A binder for this site has to cover a β-sheet face where greasy side chains lie among polar ones, bordered by loops and short stretches of helix. Burying the former is generally favorable, while burying the latter costs energy unless their hydrogen bonds to water are replaced. The target is a ferroxidase from Cafeteria roenbergensis, and the binder is a nanobody. All structures and binding effects here are computed, and none is measured.

Target sequence: MALATAEKRGAPMQFSQRFIASECAAEPVSELNEAEFHGIADDLLEDLEGRLDALDDFLDDAELTNSQGVLTASLGDKGTYVLNKQTPNRQVWWSSPVSGPKRFYWNAEEKKWMGTRDGTELVSLLRRELKQLLGSEFEL

Starting nanobody: QVQLVESGGGLVQAGGSLRLSCAASGFTISRYIMYWYRQAPGKEREWVAAINAIRGDKEYADSVKGRFTISRDNAKNTVYLQMNSLKPEDTAVYYCYVYGGRDYWGQGTQVTVSA

A model of the two together, with the target as the first chain:
């Protein structure tokens, strides 16, 4: 039962969110065919590569590569980020020195890359982690 | 000419173990994320495990977490899947996969788990 029910009965509000999102543990899926996935995922990696170029202003030993669908951002002793396309699942694999491994799917409604397990938005997460690692705001 | 060749499949009783290998050639796995997928009869291919061969990070599908372990030997250019506590629902063809400018799949190796 549940919730709908935040609408009209006993246990109040938390239940009703089950109706569309996240029912029964199924992971969200990208609503993309393969060609769309490659376009949107490549746009993400290229955009991040362009924005992360400024890491050289913060770190002497930063190193950035984007090749064959693998984006690698090395922040020296602060760790290394890796993002990679995972075509069969229409997902982007994320490896972070702060949050560890995650997978991101394209949410067509929000037009954002969202974490499969927690709904975290990818660019916002990266911004927060870079602030933590660099000790100052990084414009992302 | 990128190739992925899986081996180590076979017939095993429930509760048993198998170790799969994926030998890669034509590229160096140490720069990529390497993946295992599987396809059971009548079902779609599903992701099983991944290893970031660059950093060593690993992730697993919920259905296999705690029972399967992905690993790599970069010197042998090979990825492994250790499968323990096998169940009949693990019966499938297991595939090695990598994305490196395009999708590459191995031919698959059959794993059959009998009750």
């Amino acid at each position: 039962m549940a919730l709908a029910t935040a609408e009209k009965r006993g246990a109040p509000m938390q239940f009703s969110q089950r109706f569309i999102a996240s029912e029964c543990a199924a992971e969200p899926v990208s609503e993309l065919n393969e060609a769309e996935f490659h376009g949107i995922a490549d746009d993400l990696l290229e955009d991040l590569e362009g924005r992360l170029d400024a890491l050289d202003d913060f770190l002497d030993d930063a190193e950035l590569t984007n090749s064959q669908g693998v984006l690698t951002a090395s922040l020296g002793d602060k760790g290394t980020y890796v993002l990679n396309k995972q075509t069969p699942n229409r997902q982007v694999w994320w490896s972070s020195p702060v949050s560890g491994p995650k997978r991101f799917y394209w949410n067509a409604e929000e037009k954002k890359w969202m974490g499969t397990r927690d709904g975290t938005e990818l660019v916002s997460l990266l911004r927060r982690e870079l602030k933590q690692l660099l000790g100052s705001e990084f414009e992302l | 000419q990128v190739q992925l060749v899986e081996s180590g499949g076979g017939l095993v009783q429930a509760g048993g173990s198998l170790r799969l290998s994926c030998a890669a050639s034509g590229f160096t796995i140490s720069r990529y994320i390497m993946y295992w997928y599987r396809q059971a009869p009548g079902k779609e291919r599903e992701w099983v495990a991944a290893i970031n061969a660059i950093r060593g990070d690993k992730e697993y599908a919920d259905s296999v977490k705690g029972r399967f372990t992905i690993s790599r030997d970069n010197a042998k250019n090979t990825v492994y899947l250790q499968m323990n506590s096998l169940k009949p629902e693990d019966t499938a063809v297991y595939y090695c996969y990598v994305y490196g400018g395009r999708d590459y799949w191995g031919q698959g190796t059959q794993v059959t788990v009998s009750a």

Numbering runs sequentially along each chain, with no antibody scheme. Substitutions are always in the binder, and each candidate is built on and compared with the current lead, initially the starting nanobody.

We begin with I33V in CDR1, where isoleucine lies against target V82, N84 and W93. The change is predicted to help. Valine keeps N84 and W93 and gives up V82, so a shorter hydrophobic side chain may simply fit this part of the sheet more comfortably. This candidate becomes the current lead.

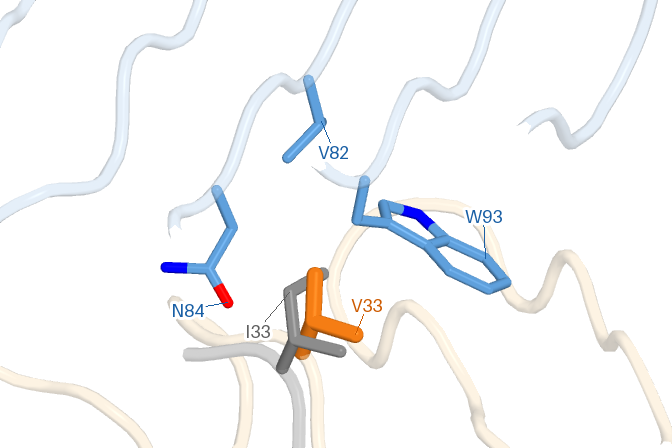
I33V beside target V82, N84 and W93, with the old side chain gray, the new one orange and target residues blue, as in all close-ups. Only one of the repeated predictions is pictured each time, with dashes for its possible hydrogen bonds; the text counts only contacts that most of the models share.

G100A adds a methyl group to a CDR3 glycine that only grazes target Q68. The prediction is essentially no change in binding. Alanine also just grazes Q68, and binder E59 loses contact with target W93. The lead stands.

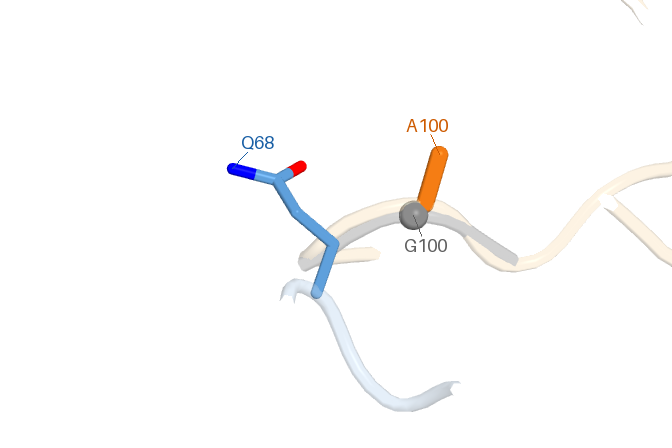
G100A near target Q68.

N52A+A53V alters CDR2, where N52 touches target V82, W93 and S95, hydrogen-bonding to the serine, and A53 has no lasting contact. With both in place, the modelled target is engaged better. A52 touches only W93 and V53 stays out of contact, but binder R55 gains contact with target S95 and a hydrogen bond to the S96 backbone. The loop may settle more favorably, though neither substitution can take the credit alone. Both are carried forward.

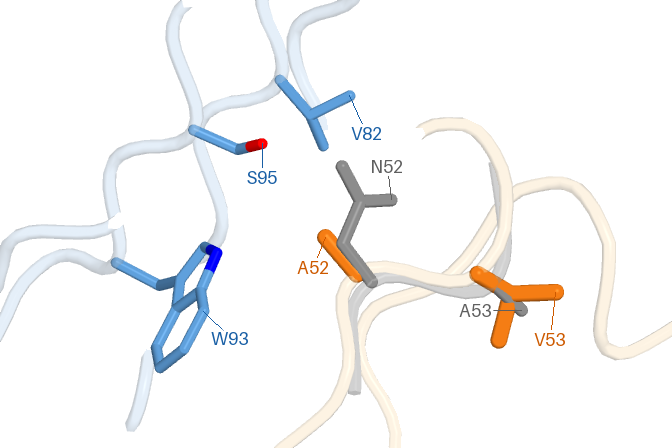
N52A+A53V with target V82, W93 and S95.

Next, G101N+D103E is examined in CDR3. G101 makes a backbone-to-backbone hydrogen bond with target Q68, while D103 hydrogen-bonds to target T87 and sits near the like-charged E34. Predicted binding is greatly diminished. No reliable bound arrangement emerges, leaving no new contacts to interpret, and the pair is dropped.

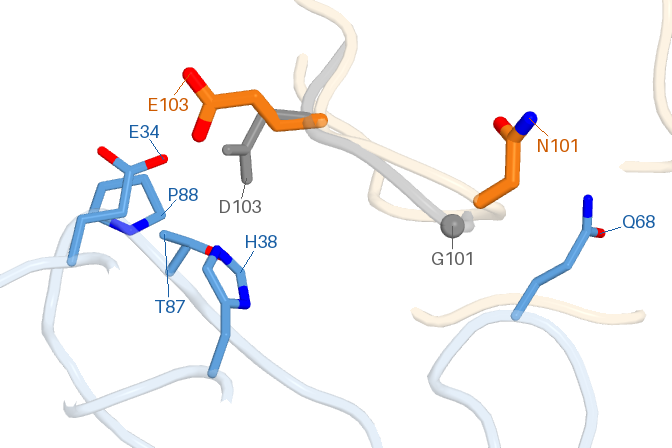
G101N+D103E laid onto the earlier design's pose, near target E34, Q68 and T87.

Y97K+D103T replaces that same aspartate and a CDR3 tyrosine that rests on target P88 and hydrogen-bonds to the T87 backbone. In the model, this hurts badly. The complex cannot be placed with confidence. Losing an aromatic ring against proline is a plausible cause, but the threonine could also contribute. The lead stands.

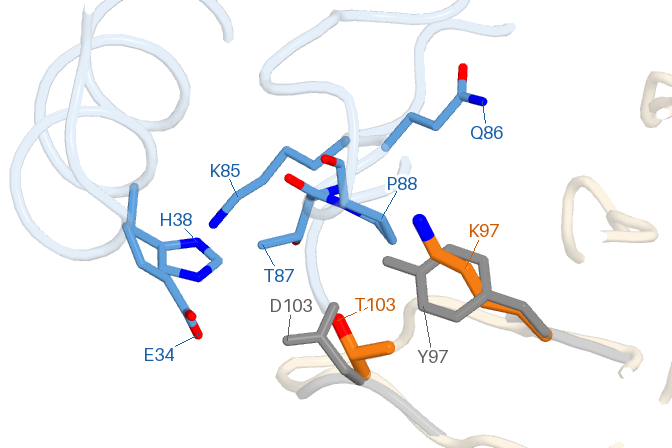
Y97K+D103T laid onto the earlier design's pose, near target E34, T87 and P88.

In V33T+D57E, the valine touches target N84 and W93, and the CDR2 aspartate hydrogen-bonds to target S95 while lying against G100 and P101. The result is a far worse predicted binder, which is discarded. T33 hydrogen-bonds to N84 and E57 still bonds to S95, but binder R55 loses target S95 and P97. Added polarity at 33 or added length at 57 could be responsible.

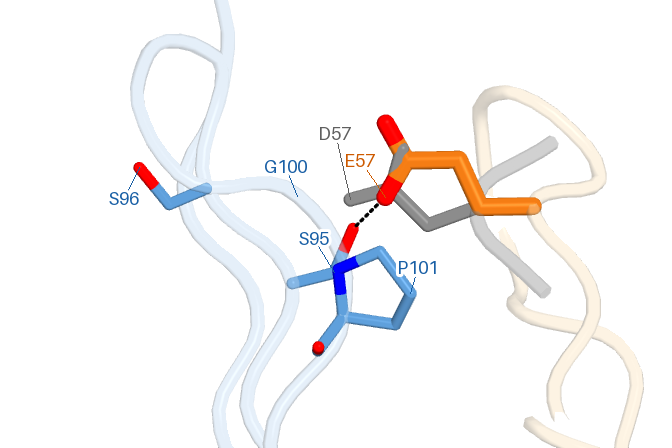
D57E with target S95, S96, G100 and P101.

D57H changes only that aspartate, the partner of target S95, G100 and P101. With histidine in place, predicted engagement is far worse. The hydrogen bond to S95 survives, but the close packing goes, and binder R55 loses target S95 and S96. Both replacements at 57 coincide with a disturbed R55, suggesting that the compact aspartate helps organize CDR2. It stays.

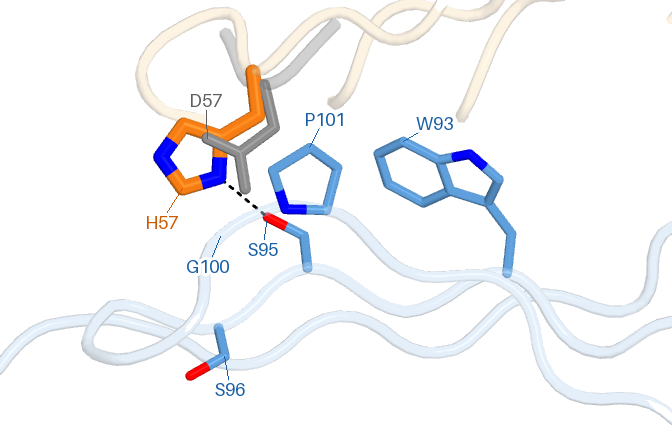
D57H with target S95, G100 and P101.

Now consider R55N+G100A. The CDR2 arginine touches target T80, S95 and P97 and hydrogen-bonds to S95 and the S96 backbone, while the glycine skims target Q68. Computed binding is enhanced. N55 hydrogen-bonds to S95 and the T80 backbone, and A100 still only skims Q68. Since G100A alone was neutral earlier, asparagine is the likelier cause, perhaps because a short side chain gives up less freedom on binding. Both enter the current lead.

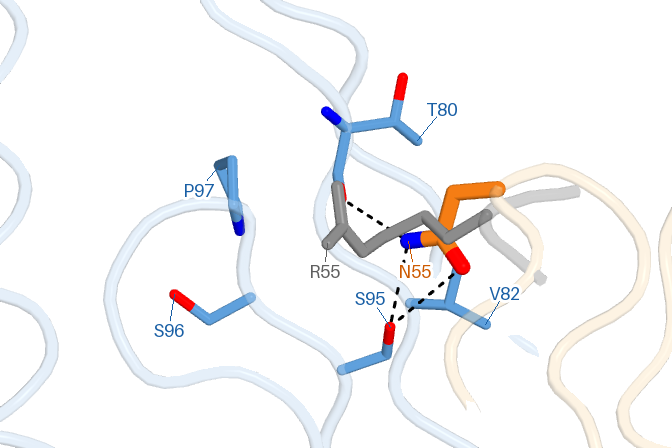
R55N with target T80, S95, S96 and P97.

D103E lengthens the acid that bonds to target T87 near E34. It seems to do nothing to predicted binding. Glutamate still touches T87 and remains near E34, but both its own hydrogen bond and that of binder Y97 to T87 are absent, so these bonds appear dispensable. The lead stands.

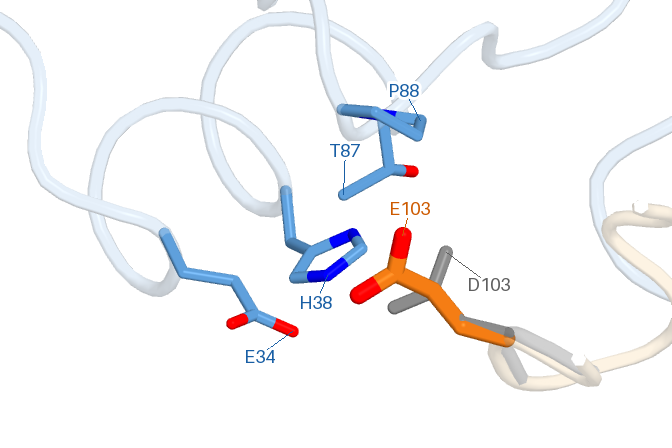
D103E with target E34 and T87.

Y32P+G101N changes two partners of target Q68: a CDR1 tyrosine that hydrogen-bonds to it and touches target V70, and the glycine bonded to its backbone. Predicted binding is about level, so neither is kept. Proline only brushes target V70 and N84, while N101 retains the backbone bond and leans on Q68. Binder V33 gains a backbone bond to N84 as binder Y35 loses its bond there, so gains may offset losses. G101N and D103E have now each been tolerated, and the contacts do not explain their joint failure in an earlier lead.

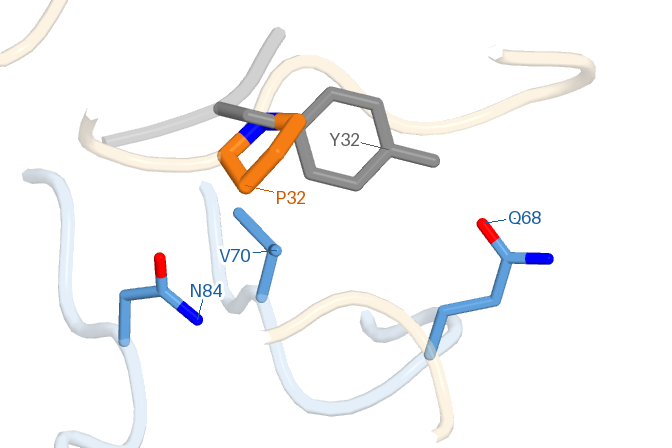
Y32P with target Q68, V70 and N84.

Y99N removes a CDR3 ring that touches target H38, Q68, G69 and K85 and hydrogen-bonds to the lysine. The modelled target is engaged about as well as before. Asparagine keeps contact with K85 and bonds to target T87 and, through the backbone, N84. Polar contacts may compensate for the lost ring. The lead stands.

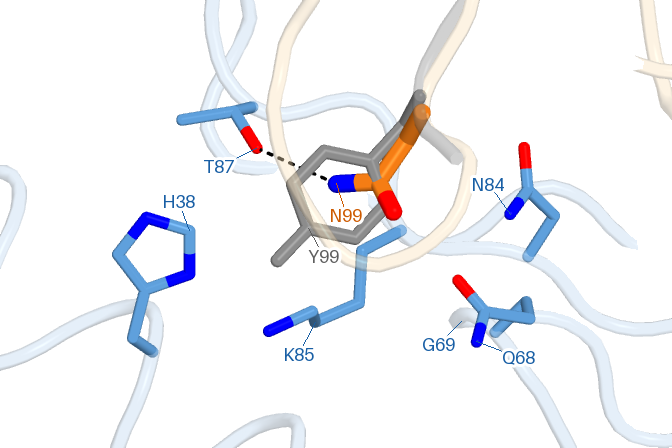
Y99N with target H38, N84, K85 and T87.

Here V33N+A52W is examined. Both original residues touch target W93, and the valine also touches N84. Predicted binding is sharply diminished, and the pair is dropped. N33 bonds to N84 but leaves W93, while W52 spreads across target W93, W94, S95 and P101. Binder D57 and E59 lose packing against target S95 and W93, respectively. Crowding at 52 or polarity at 33 may outweigh the added contacts.

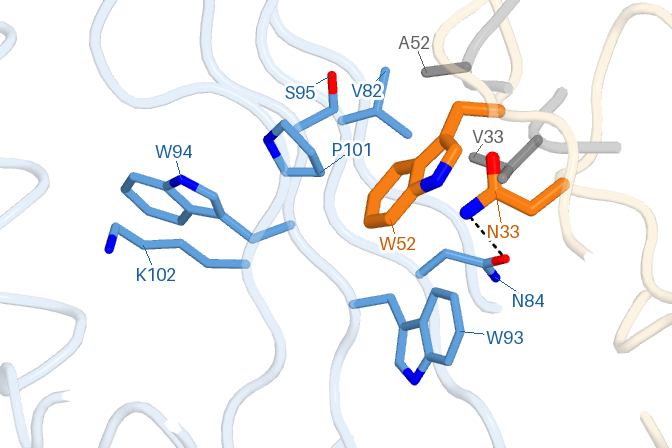
V33N+A52W with target N84, W93, W94, S95 and P101.

R31W+G101L replaces a CDR1 arginine hydrogen-bonded to target T65, along with the glycine bonded to target Q68. The change is predicted to hurt. Tryptophan loses T65 and hardly reaches target V70. Leucine keeps the backbone bond and touches Q68, while binder Y99 loses that contact. The missing T65 bond may matter, but the two effects cannot be separated. Neither is kept.

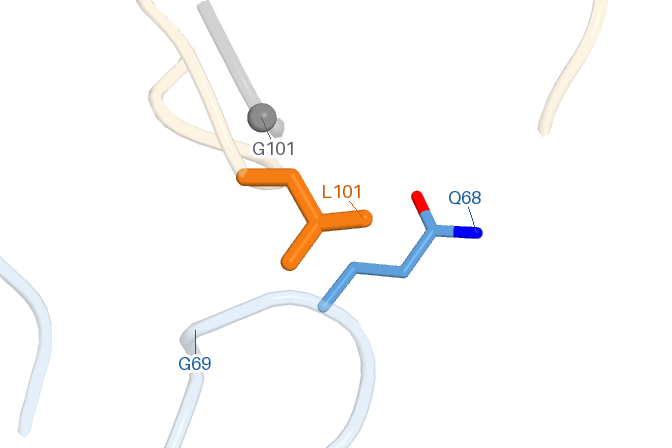
G101L with target Q68 and G69.

Y97I+D103T again replaces the tyrosine on target P88 and the aspartate on target T87. It gives a far worse predicted binder, with no dependable placement on the target. A branched hydrophobic residue apparently cannot stand in for the ring, although both tests of position 97 include D103T, so the cause remains uncertain. The lead stands.

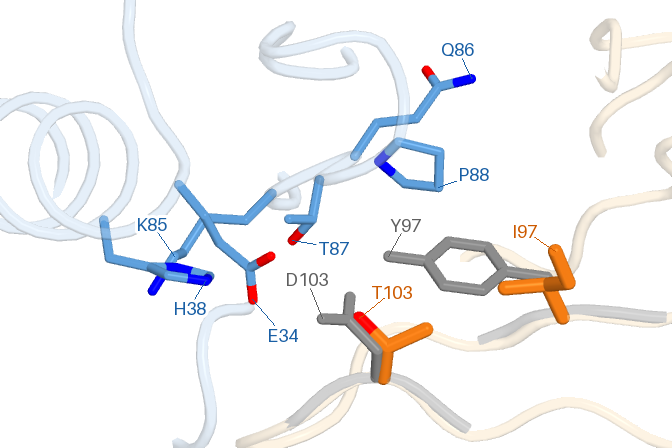
Y97I+D103T laid onto the earlier design's pose, near target E34, T87 and P88.

D103G removes the side chain that bonds to target T87 near E34. With glycine in place, predicted engagement matches the current lead, which is retained. Position 103 loses stable contact, and binder Y97 loses its bond to the T87 backbone. Relief of charge repulsion may balance these losses, or this position may just contribute little.

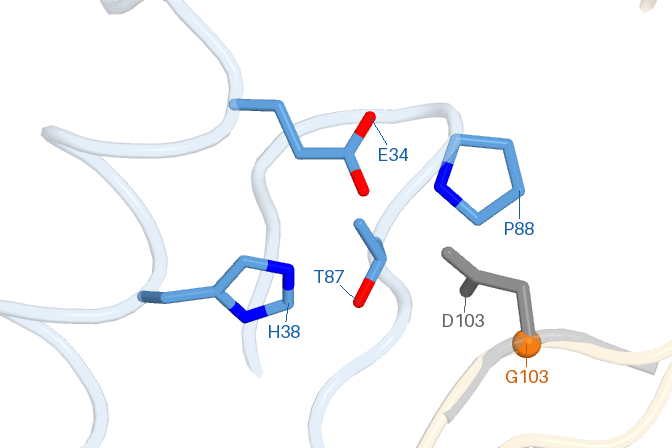
D103G with target E34 and T87.

Y35F+Y99F removes two hydroxyls. Y35 in CDR1 bonds to target N84 and lies against Q86 and W93, while Y99 bonds to target K85 and also touches H38, Q68 and G69. Computed binding is essentially unaffected. Both rings keep their packing, and the backbones of binder V33 and F99 bond to N84, possibly making up for the hydroxyls. The lead stands.

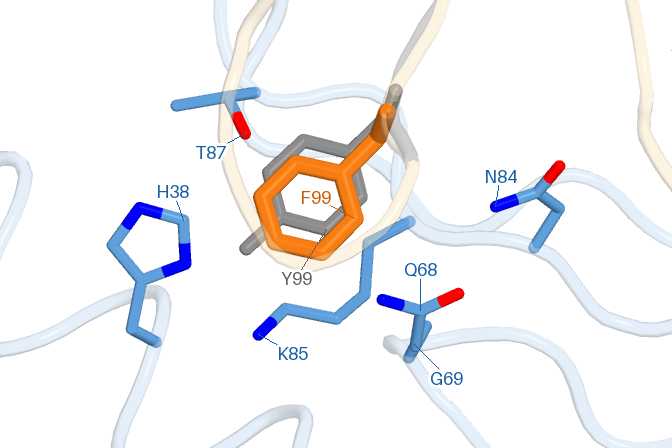
Y99F with target H38, Q68, G69, N84 and K85.

Y35F+I54R pairs the same loss of a hydroxyl bonded to target N84 with replacement of a CDR2 isoleucine touching target T80. In the model it makes little difference, and it is not adopted. F35 retains target Q86 and W93, R54 touches target T80 and V82, and the two backbone bonds to N84 reappear. Arginine's long stem may do the isoleucine's job.

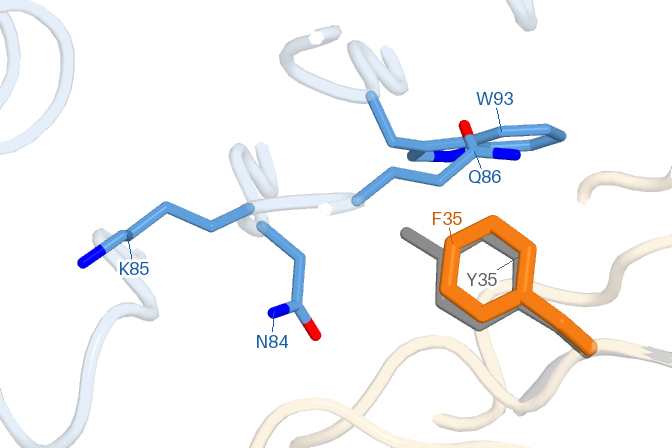
Y35F with target N84, Q86 and W93.

The best design overall carries I33V+N52A+A53V+R55N+G100A. It is predicted to bind far better than the starting nanobody, with a confidently modelled interface.

Final nanobody: QVQLVESGGGLVQAGGSLRLSCAASGFTISRYVMYWYRQAPGKEREWVAAIAVINGDKEYADSVKGRFTISRDNAKNTVYLQMNSLKPEDTAVYYCYVYAGRDYWGQGTQVTVSA

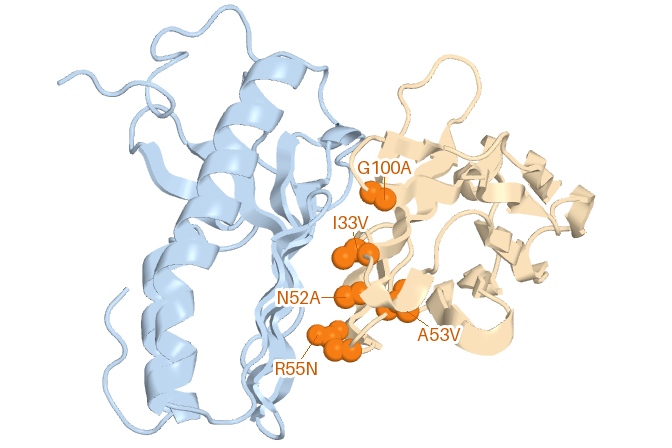
The final complex, with the target pale blue, the binder pale orange and side chains that differ from the start as orange spheres.

The predictions favor modest hydrophobic side chains around target W93: binder V33, A50 and A52, alongside an aromatic ring at 35. At target S95 they favor short polar partners, N55 and especially D57. Target P88 is covered by binder Y97, Y37 and W105, and binder E44 and D62 form salt bridges with target R18 and R117, though these framework contributions are untested. Binder positions 54, 99 and 100 tolerate the alternatives tried, as does 103 with glutamate or glycine alone.

The clearest thing to avoid is histidine at 57. With less certainty, because they come in pairs, the predictions also disfavor glutamate at 57, polar residues at 33, tryptophan at 52, loss of the ring at 97 together with D103T, and the combinations R31W+G101L and G101N+D103E. On this surface, predicted binding appears to reward a comfortable fit more than extra bulk.